The target is the FCP1 homology domain of mitochondrial import inner membrane translocase subunit TIM50 from Caenorhabditis elegans.

Target sequence: YLQPKYTIVIELKNILVHPEWTYKTGYRFLKRPALDYFLDVIGYPNFEVVIYSSESMMTAAPVVDSFDPKQRIMYKLFRDCTKYMNGHHVKDLSKLNRDLSKVIYIDFDAKSGQLNPENMLRVPEWKGNMDDTSLVDLAELLKTI

Starting nanobody, numbered sequentially: EVQLVESGGGVVQPGGSLRLSCAASGFSISDYNLYWYRQAAGIERELIASISVGGRTDYVDSVKGRFTISRDNSENTMYLQMNSLRAEDTGLYYCAATGDEDRFVIGIYWGQGTLVTVSS

Folding the sequences together gives this model.
């Protein structure tokens, strides 16, 4: 394993998957269109990919296991690795032990990234729209770095 | 109907052993990642062990070396062998399964729980 130059840190909920609950099906997660393609493009050797989610490990870890069987995600951090501040689960990028000038944090929620605002690449929240093409566009953007 | 049913819980002395079972019906476990969780009184449910479709296992540090997760796809059943039990292992033990229900949807299924009590 040769360390990629940049690390991509990305939130799970409403970026890669969307929770859905119905009386008929129970609790489910929609996968954002092109999720598998996105992970193939940004994964090793192009970037080190880290999930850092405000979700509980109880729910989120099995979801990641399911959509990433090829293990393109190098590390997974969950709620227990966040700092609780004023009602928000805030990411602390210092926990990565990486050169922060080479860390990109992708989320829709600026409050989640408030400890490291210079590292945040803020994207629109995904709420389950299945004709969405944003992950293809994001993959192409990240390739230019 | 998809169902997971745990069994094998009970009362045991410290240092003792138990074997938990999780029997699935309504689906084949061969296509699912499988998990054991536990919940002590007043604490959130925690993931303690996992076994993937391909048989890869993972454990939290507090149970490593003492607990062994396994699956028997022909019996449609998952197991948790618990050795060297401690009072802090007391709690409700739940099994869970995750898998793709189609290309775009991930499902998570839960059992009802089986109680393990470790007391002298």
């Amino acid at each position: 394993y040769l360390q990629p130059k940049y690390t991509i840190v990305i939130e799970l909920k409403n970026i890669l998957v969307h929770p859905e609950w119905t009386y008929k099906t129970g609790y489910r997660f929609l996968k954002r269109p092109a999720l598998d393609y996105f992970l193939d493009v940004i994964g090793y050797p192009n970037f080190e990919v880290v999930i850092y989610s405000s979700e509980s490990m109880m729910t989120a870890a099995p979801v990641v296991d399911s959509f990433d069987p090829k293990q393109r995600i190098m590390y997974k951090l969950f709620r227990d690795c966040t700092k609780y501040m004023n009602g928000h689960h805030v990411k602390d990028l210092s926990k990565l032990n990486r050169d922060l000038s080479k860390v990109i944090y992708i989320d829709f929620d600026a409050k989640s990234g408030q400890l490291n605002p210079e590292n945040m690449l803020r994207v629109p929240e995904w709420k389950g729209n299945m004709d969405d093409t944003s992950l293809v566009d994001l993959a192409e953007l990240l390739k230019t770095i | 109907e998809v169902q997971l049913v745990e069994s094998g819980g009970g009362v045991v002395q410290p240092g003792g052993s138990l074997r938990l079972s999780c029997a699935a019906s309504g689906f084949s476990i061969s296509d699912y990642n499988l998990y054991w969780y536990r919940q002590a009184a007043g604490i959130e449910r925690e993931l303690i062990a996992s076994i993937s479709v391909g048989g890869r296992t993972d454990y939290v540090d507090s149970v490593k070396g003492r607990f062994t997760i396994s699956r028997d796809n022909s019996e449609n059943t998952m197991y948790l062998q618990m050795n060297s039990l401690r009072a802090e292992d007391t709690g409700l033990y739940y099994c869970a399964a995750t898998g793709d229900e189609d290309r775009f949807v991930i499902g998570i299924y839960w059992g009802q729980g089986t109680l393990v009590t470790v007391s002298s």

All structures and effects here come from a structure prediction model rather than from experiment, so real binding may differ.

The first mutant, V105→I in the nanobody's CDR3, is predicted to leave binding about the same. V105 rests against the target's R28, and the longer isoleucine keeps that contact while also reaching target L30. Elsewhere, framework L47 loses touch with target M57. The extra carbon brings no net benefit, so the starting design remains the template, the best design so far and the one each new change is made on.

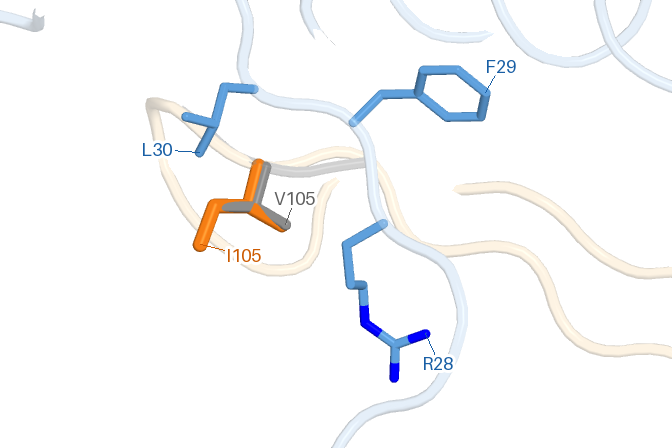
V105→I beside target R28, F29 and L30, with the old side chain in gray, the new one in orange and target residues in blue. The close-ups each come from a single predicted structure, whose polar contacts are dashed; the text goes by what most predictions agree on, which may be fewer bonds.

Next door, I106→Y is predicted to weaken binding drastically. I106 forms a backbone-to-backbone hydrogen bond with the target's F29 and nestles against its K31, S66 and F67. With tyrosine there, the model cannot place the nanobody reliably. The likely reading is that a space suited to a compact aliphatic side chain cannot take a long ring with a polar tip.

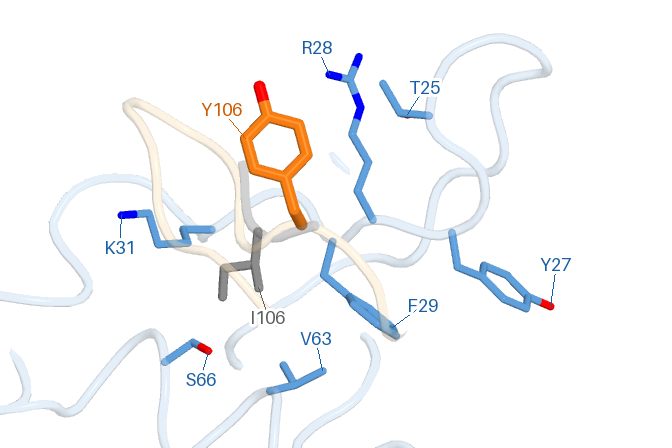
I106→Y among target residues including F29, K31, V63 and S66.

D100→P, also in CDR3, makes little difference to predicted binding. The aspartate has a salt bridge to target K31 and a hydrogen bond to target S66, whereas proline only grazes S66. Those polar bonds seem to be worth little, perhaps because they barely repay the cost of stripping water from a charge. The template keeps D100.

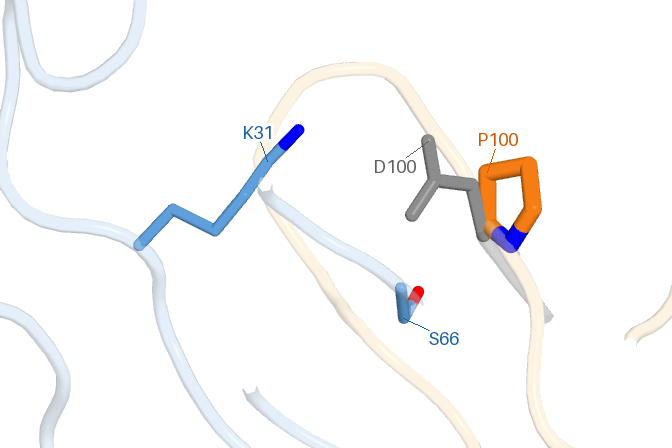
D100→P with target K31 and S66.

In CDR1, N33→H is predicted to weaken binding. Asparagine and histidine both just brush the target's D65 and S66. Farther off, the nanobody's I108 picks up target Y27, and its L47 lets go of target M57. None of this clearly explains the decline, and N33 stays.

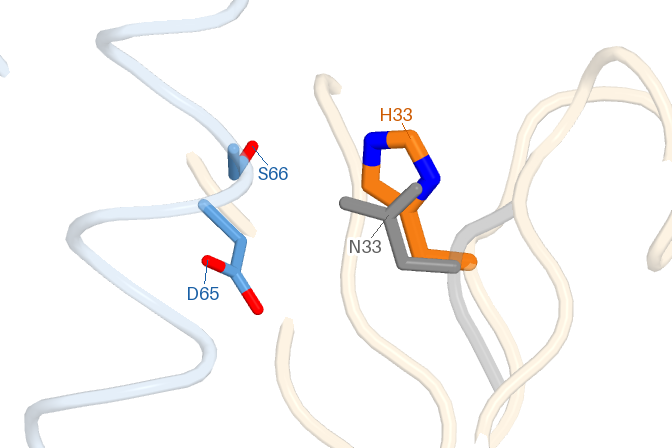
N33→H near target D65 and S66.

The CDR3 change T98→Y is predicted to strengthen binding greatly. Threonine touches only the target's P62, while tyrosine spreads over both P62 and V63, a nonpolar patch on a helix. The nanobody's I106 also settles against target F29. Better burial of this hydrophobic surface probably outweighs the losses, which are D100's hydrogen bond to target S66 and the contacts of framework L47 and W110 with target M57 and M58. This mutant becomes the template.

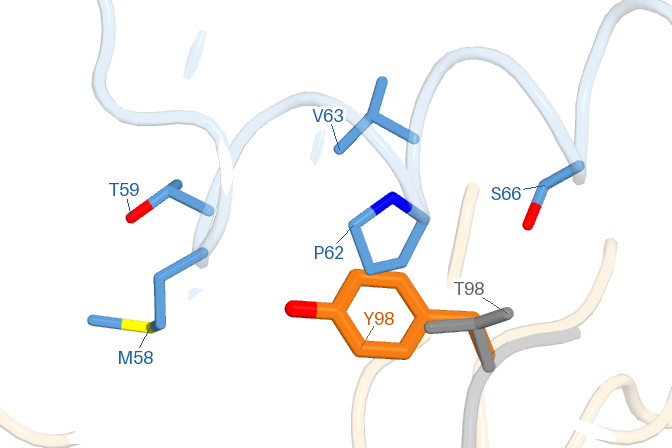
T98→Y with target M58, T59, P62, V63 and S66.

Pairing R103→P with I108→L in CDR3 weakens predicted binding. R103 has only a glancing contact with target K31 in this template, and proline makes a backbone hydrogen bond to it. I108 lies against target Y27 and F29, but leucine, which branches farther from the backbone, holds only Y27. Uncovering F29 is a plausible cost, though proline's rigidity could matter too, and the two effects cannot be separated. Neither change is kept.

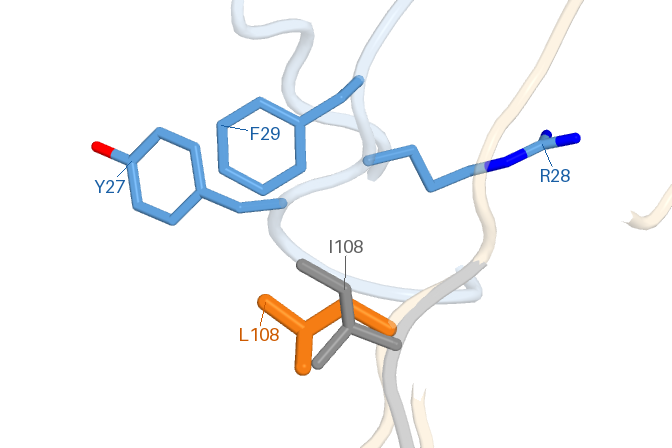
I108→L with target Y27, R28 and F29.

With D100→F, binding is predicted to strengthen. The salt bridge to target K31 disappears, and the ring instead lies against the target's K31, S66 and F67, while the nanobody's I106 gives up its own contact with K31. Lysine has a long hydrocarbon stem below its charge, so this stem and the nearby F67 apparently offer more to an aromatic ring than the charge offers to an acid. F100 joins Y98 in the template.

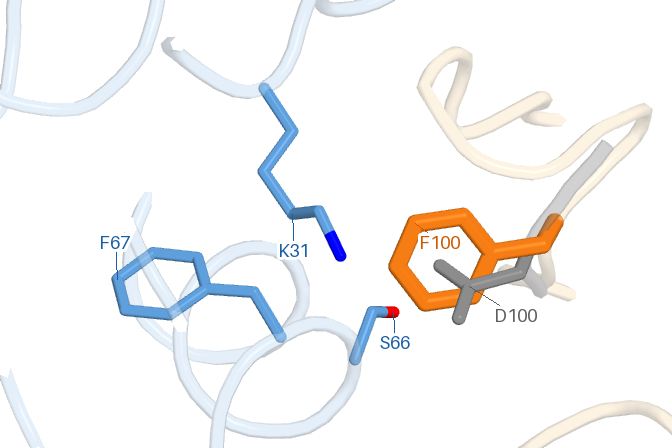
D100→F with target K31, S66 and F67.

Over in CDR2, R56→N is predicted to weaken binding. Arginine just reaches Q71 in a target loop, and the shorter asparagine makes no lasting contact. The nanobody's Y98 gains a hydrogen bond to the backbone of target T59, but its F100 slips off target F67. The cost may come from lost reach or from that wider shift. The template retains R56.

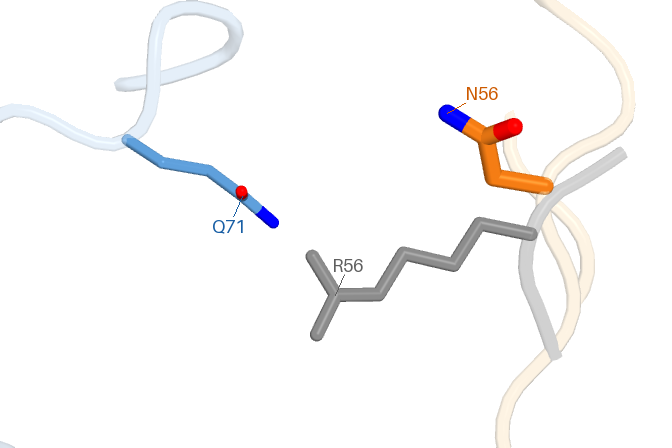
R56→N with target Q71.

F100→Y adds a hydroxyl to the CDR3 ring and is predicted to weaken binding slightly. Tyrosine still leans on the target's K31 and S66, and it adds hydrogen bonds to K31 and the S66 backbone, but it no longer meets target F67. As with aspartate, polar bonds here appear less valuable than nonpolar contact. Phenylalanine stays.

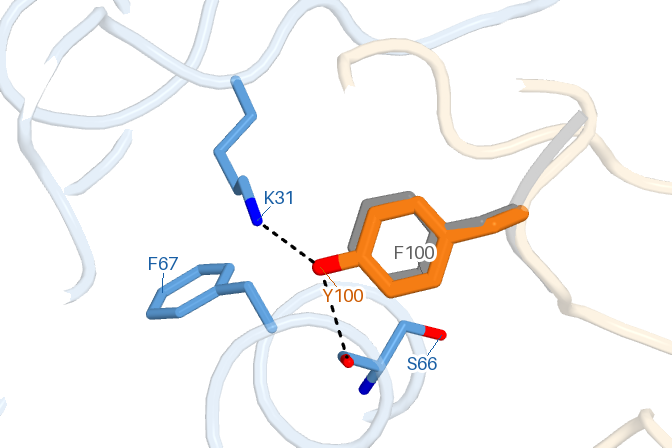
F100→Y with target K31, S66 and F67.

G99→N, one step back along CDR3, sharply weakens predicted binding. Glycine skims target S66, and asparagine finds no stable partner. Its neighbours are disturbed as well: Y98 loses target V63, and F100 loses target K31 and F67. New contacts from the nanobody's R56 and I106 do not compensate. Glycine's small size or backbone freedom probably lets the loop seat the residues on either side, and it is retained.

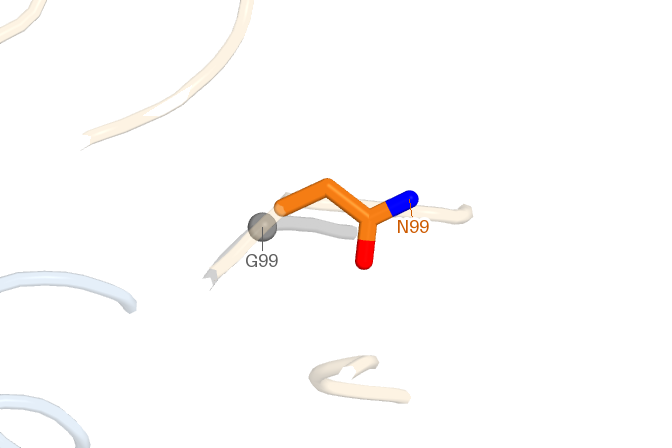
G99→N in the nanobody.

The CDR1 change Y35→W is predicted to weaken binding severely. Y35 does two jobs on the target helix, pressing against P62 and hydrogen bonding to D65. The tryptophan mutant yields no trustworthy model of the complex, so its contacts are unknown. Presumably a bulkier ring without the hydroxyl cannot do both jobs in the same space. Y35 stays.

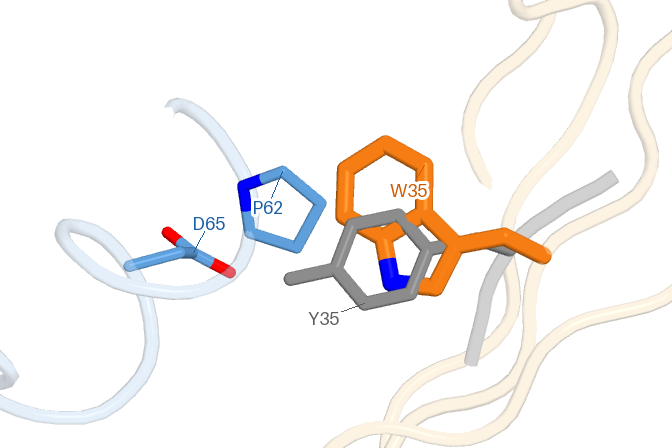
Y35→W with target P62 and D65.

Together, R56→T in CDR2 and Y98→I in CDR3 are predicted to weaken binding by a wide margin. In the template, R56 lightly touches target Q71 and Y98 covers target P62 and V63, but the mutant has no dependable bound arrangement to compare. Shortening residue 56 is already unfavorable with asparagine, and isoleucine may fit poorly against the helix. The blame cannot be divided, and both changes are dropped.

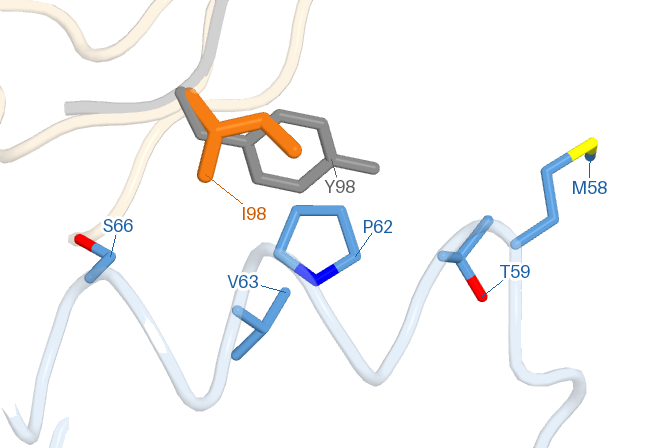
Y98→I with target M58, T59, P62, V63 and S66.

R103→Q in CDR3 leaves predicted binding essentially unchanged. A faint contact with target K31 becomes a hydrogen bond from the glutamine's backbone, and the nanobody's R56 closes up against target Q71. A backbone bond needs no particular side chain, which may be why the swap matters so little. The template is left as it is.

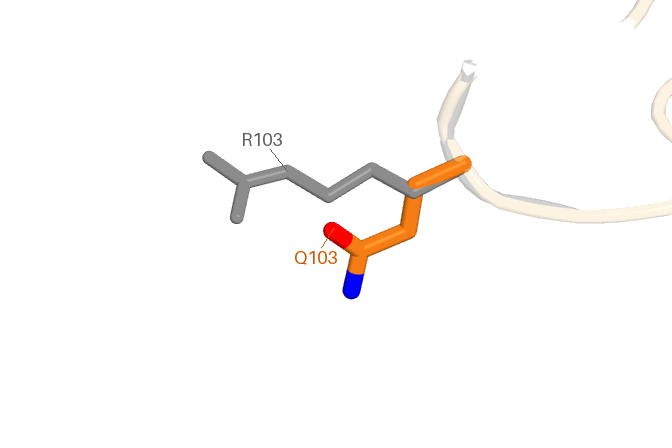
R103→Q in the nanobody.

Combining Y98→A and G107→V in CDR3 is predicted to strengthen binding. Alanine keeps the contact with target P62 but gives up V63, while valine rests on target R28, where glycine had no steady partner. Around them, the nanobody's I106 takes over target V63, I108 gains target T59, and R56 lies against target Q71.

Given how much tyrosine improves on threonine at 98, this is instructive. What matters may be that the target's P62 and V63 are covered, whichever nanobody residues do it. Neither change is tested alone, so the credit belongs to the pair, and both enter the template.

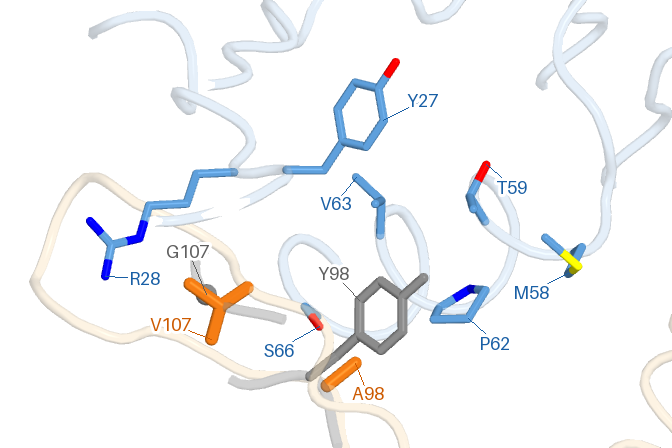
Y98→A and G107→V among target residues including R28, T59, P62 and V63.

R103→E reverses a CDR3 charge, and predicted binding holds about level. Like arginine, glutamate makes only marginal contact with target K31, and no salt bridge forms. The nanobody's Y35 gains packing against target D65, while V107 loses target R28. Charge at 103 seems unimportant, and arginine stays.

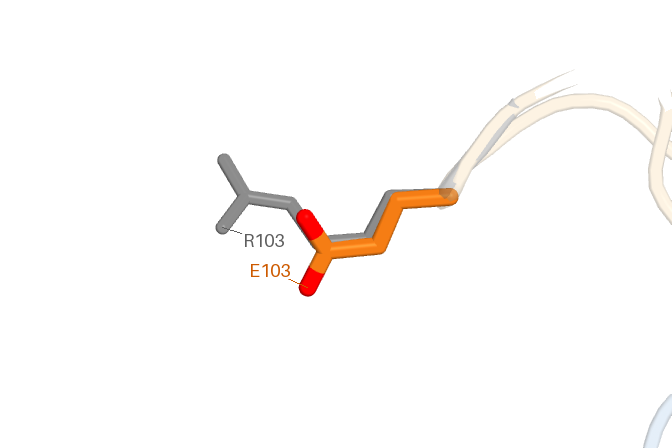
R103→E in the nanobody.

The best design overall differs from the start by T98→A, D100→F and G107→V. It is predicted to bind far more strongly, and its interface is modelled with confidence.

Final sequence: EVQLVESGGGVVQPGGSLRLSCAASGFSISDYNLYWYRQAAGIERELIASISVGGRTDYVDSVKGRFTISRDNSENTMYLQMNSLRAEDTGLYYCAAAGFEDRFVIVIYWGQGTLVTVSS

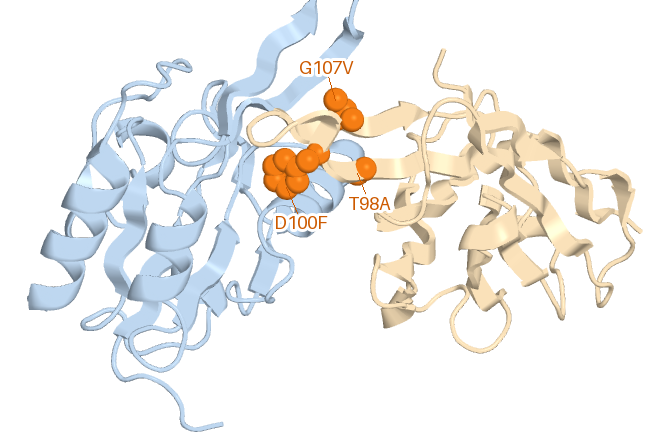
The final complex, with the target in pale blue, the nanobody in pale orange and the side chains that differ from the start as orange spheres.

For this target, the predictions favor a CDR3 that pairs with the target strand from R28 to K31 and covers the nonpolar face of the neighbouring helix. The nanobody's F104 and I106 supply the backbone hydrogen bonds, with F104 also touching target M130. Position 106 suits a branched aliphatic side chain against target V63, S66 and F67, and position 100 a plain aromatic ring against target K31, S66 and F67. Target R28 takes a salt bridge from E101 and packing from V105 and V107, while I108 spans target F29, T59 and P62. At 98, tyrosine does well alongside G107, but alanine together with V107 does better.

Outside CDR3, the favored design keeps Y35 on target P62 and D65, a long arginine at 56 to reach target Q71, and framework Y37, R45 and W110 around target M58. Position 103 accepts a positive, neutral or negative side chain. The predictions argue against bulkier rings at 35 and 106, asparagine in place of G99, histidine at 33, short side chains at 56, and proline at 103 combined with leucine at 108. They also discourage trading nonpolar contact at 100 for hydrogen bonds or a salt bridge.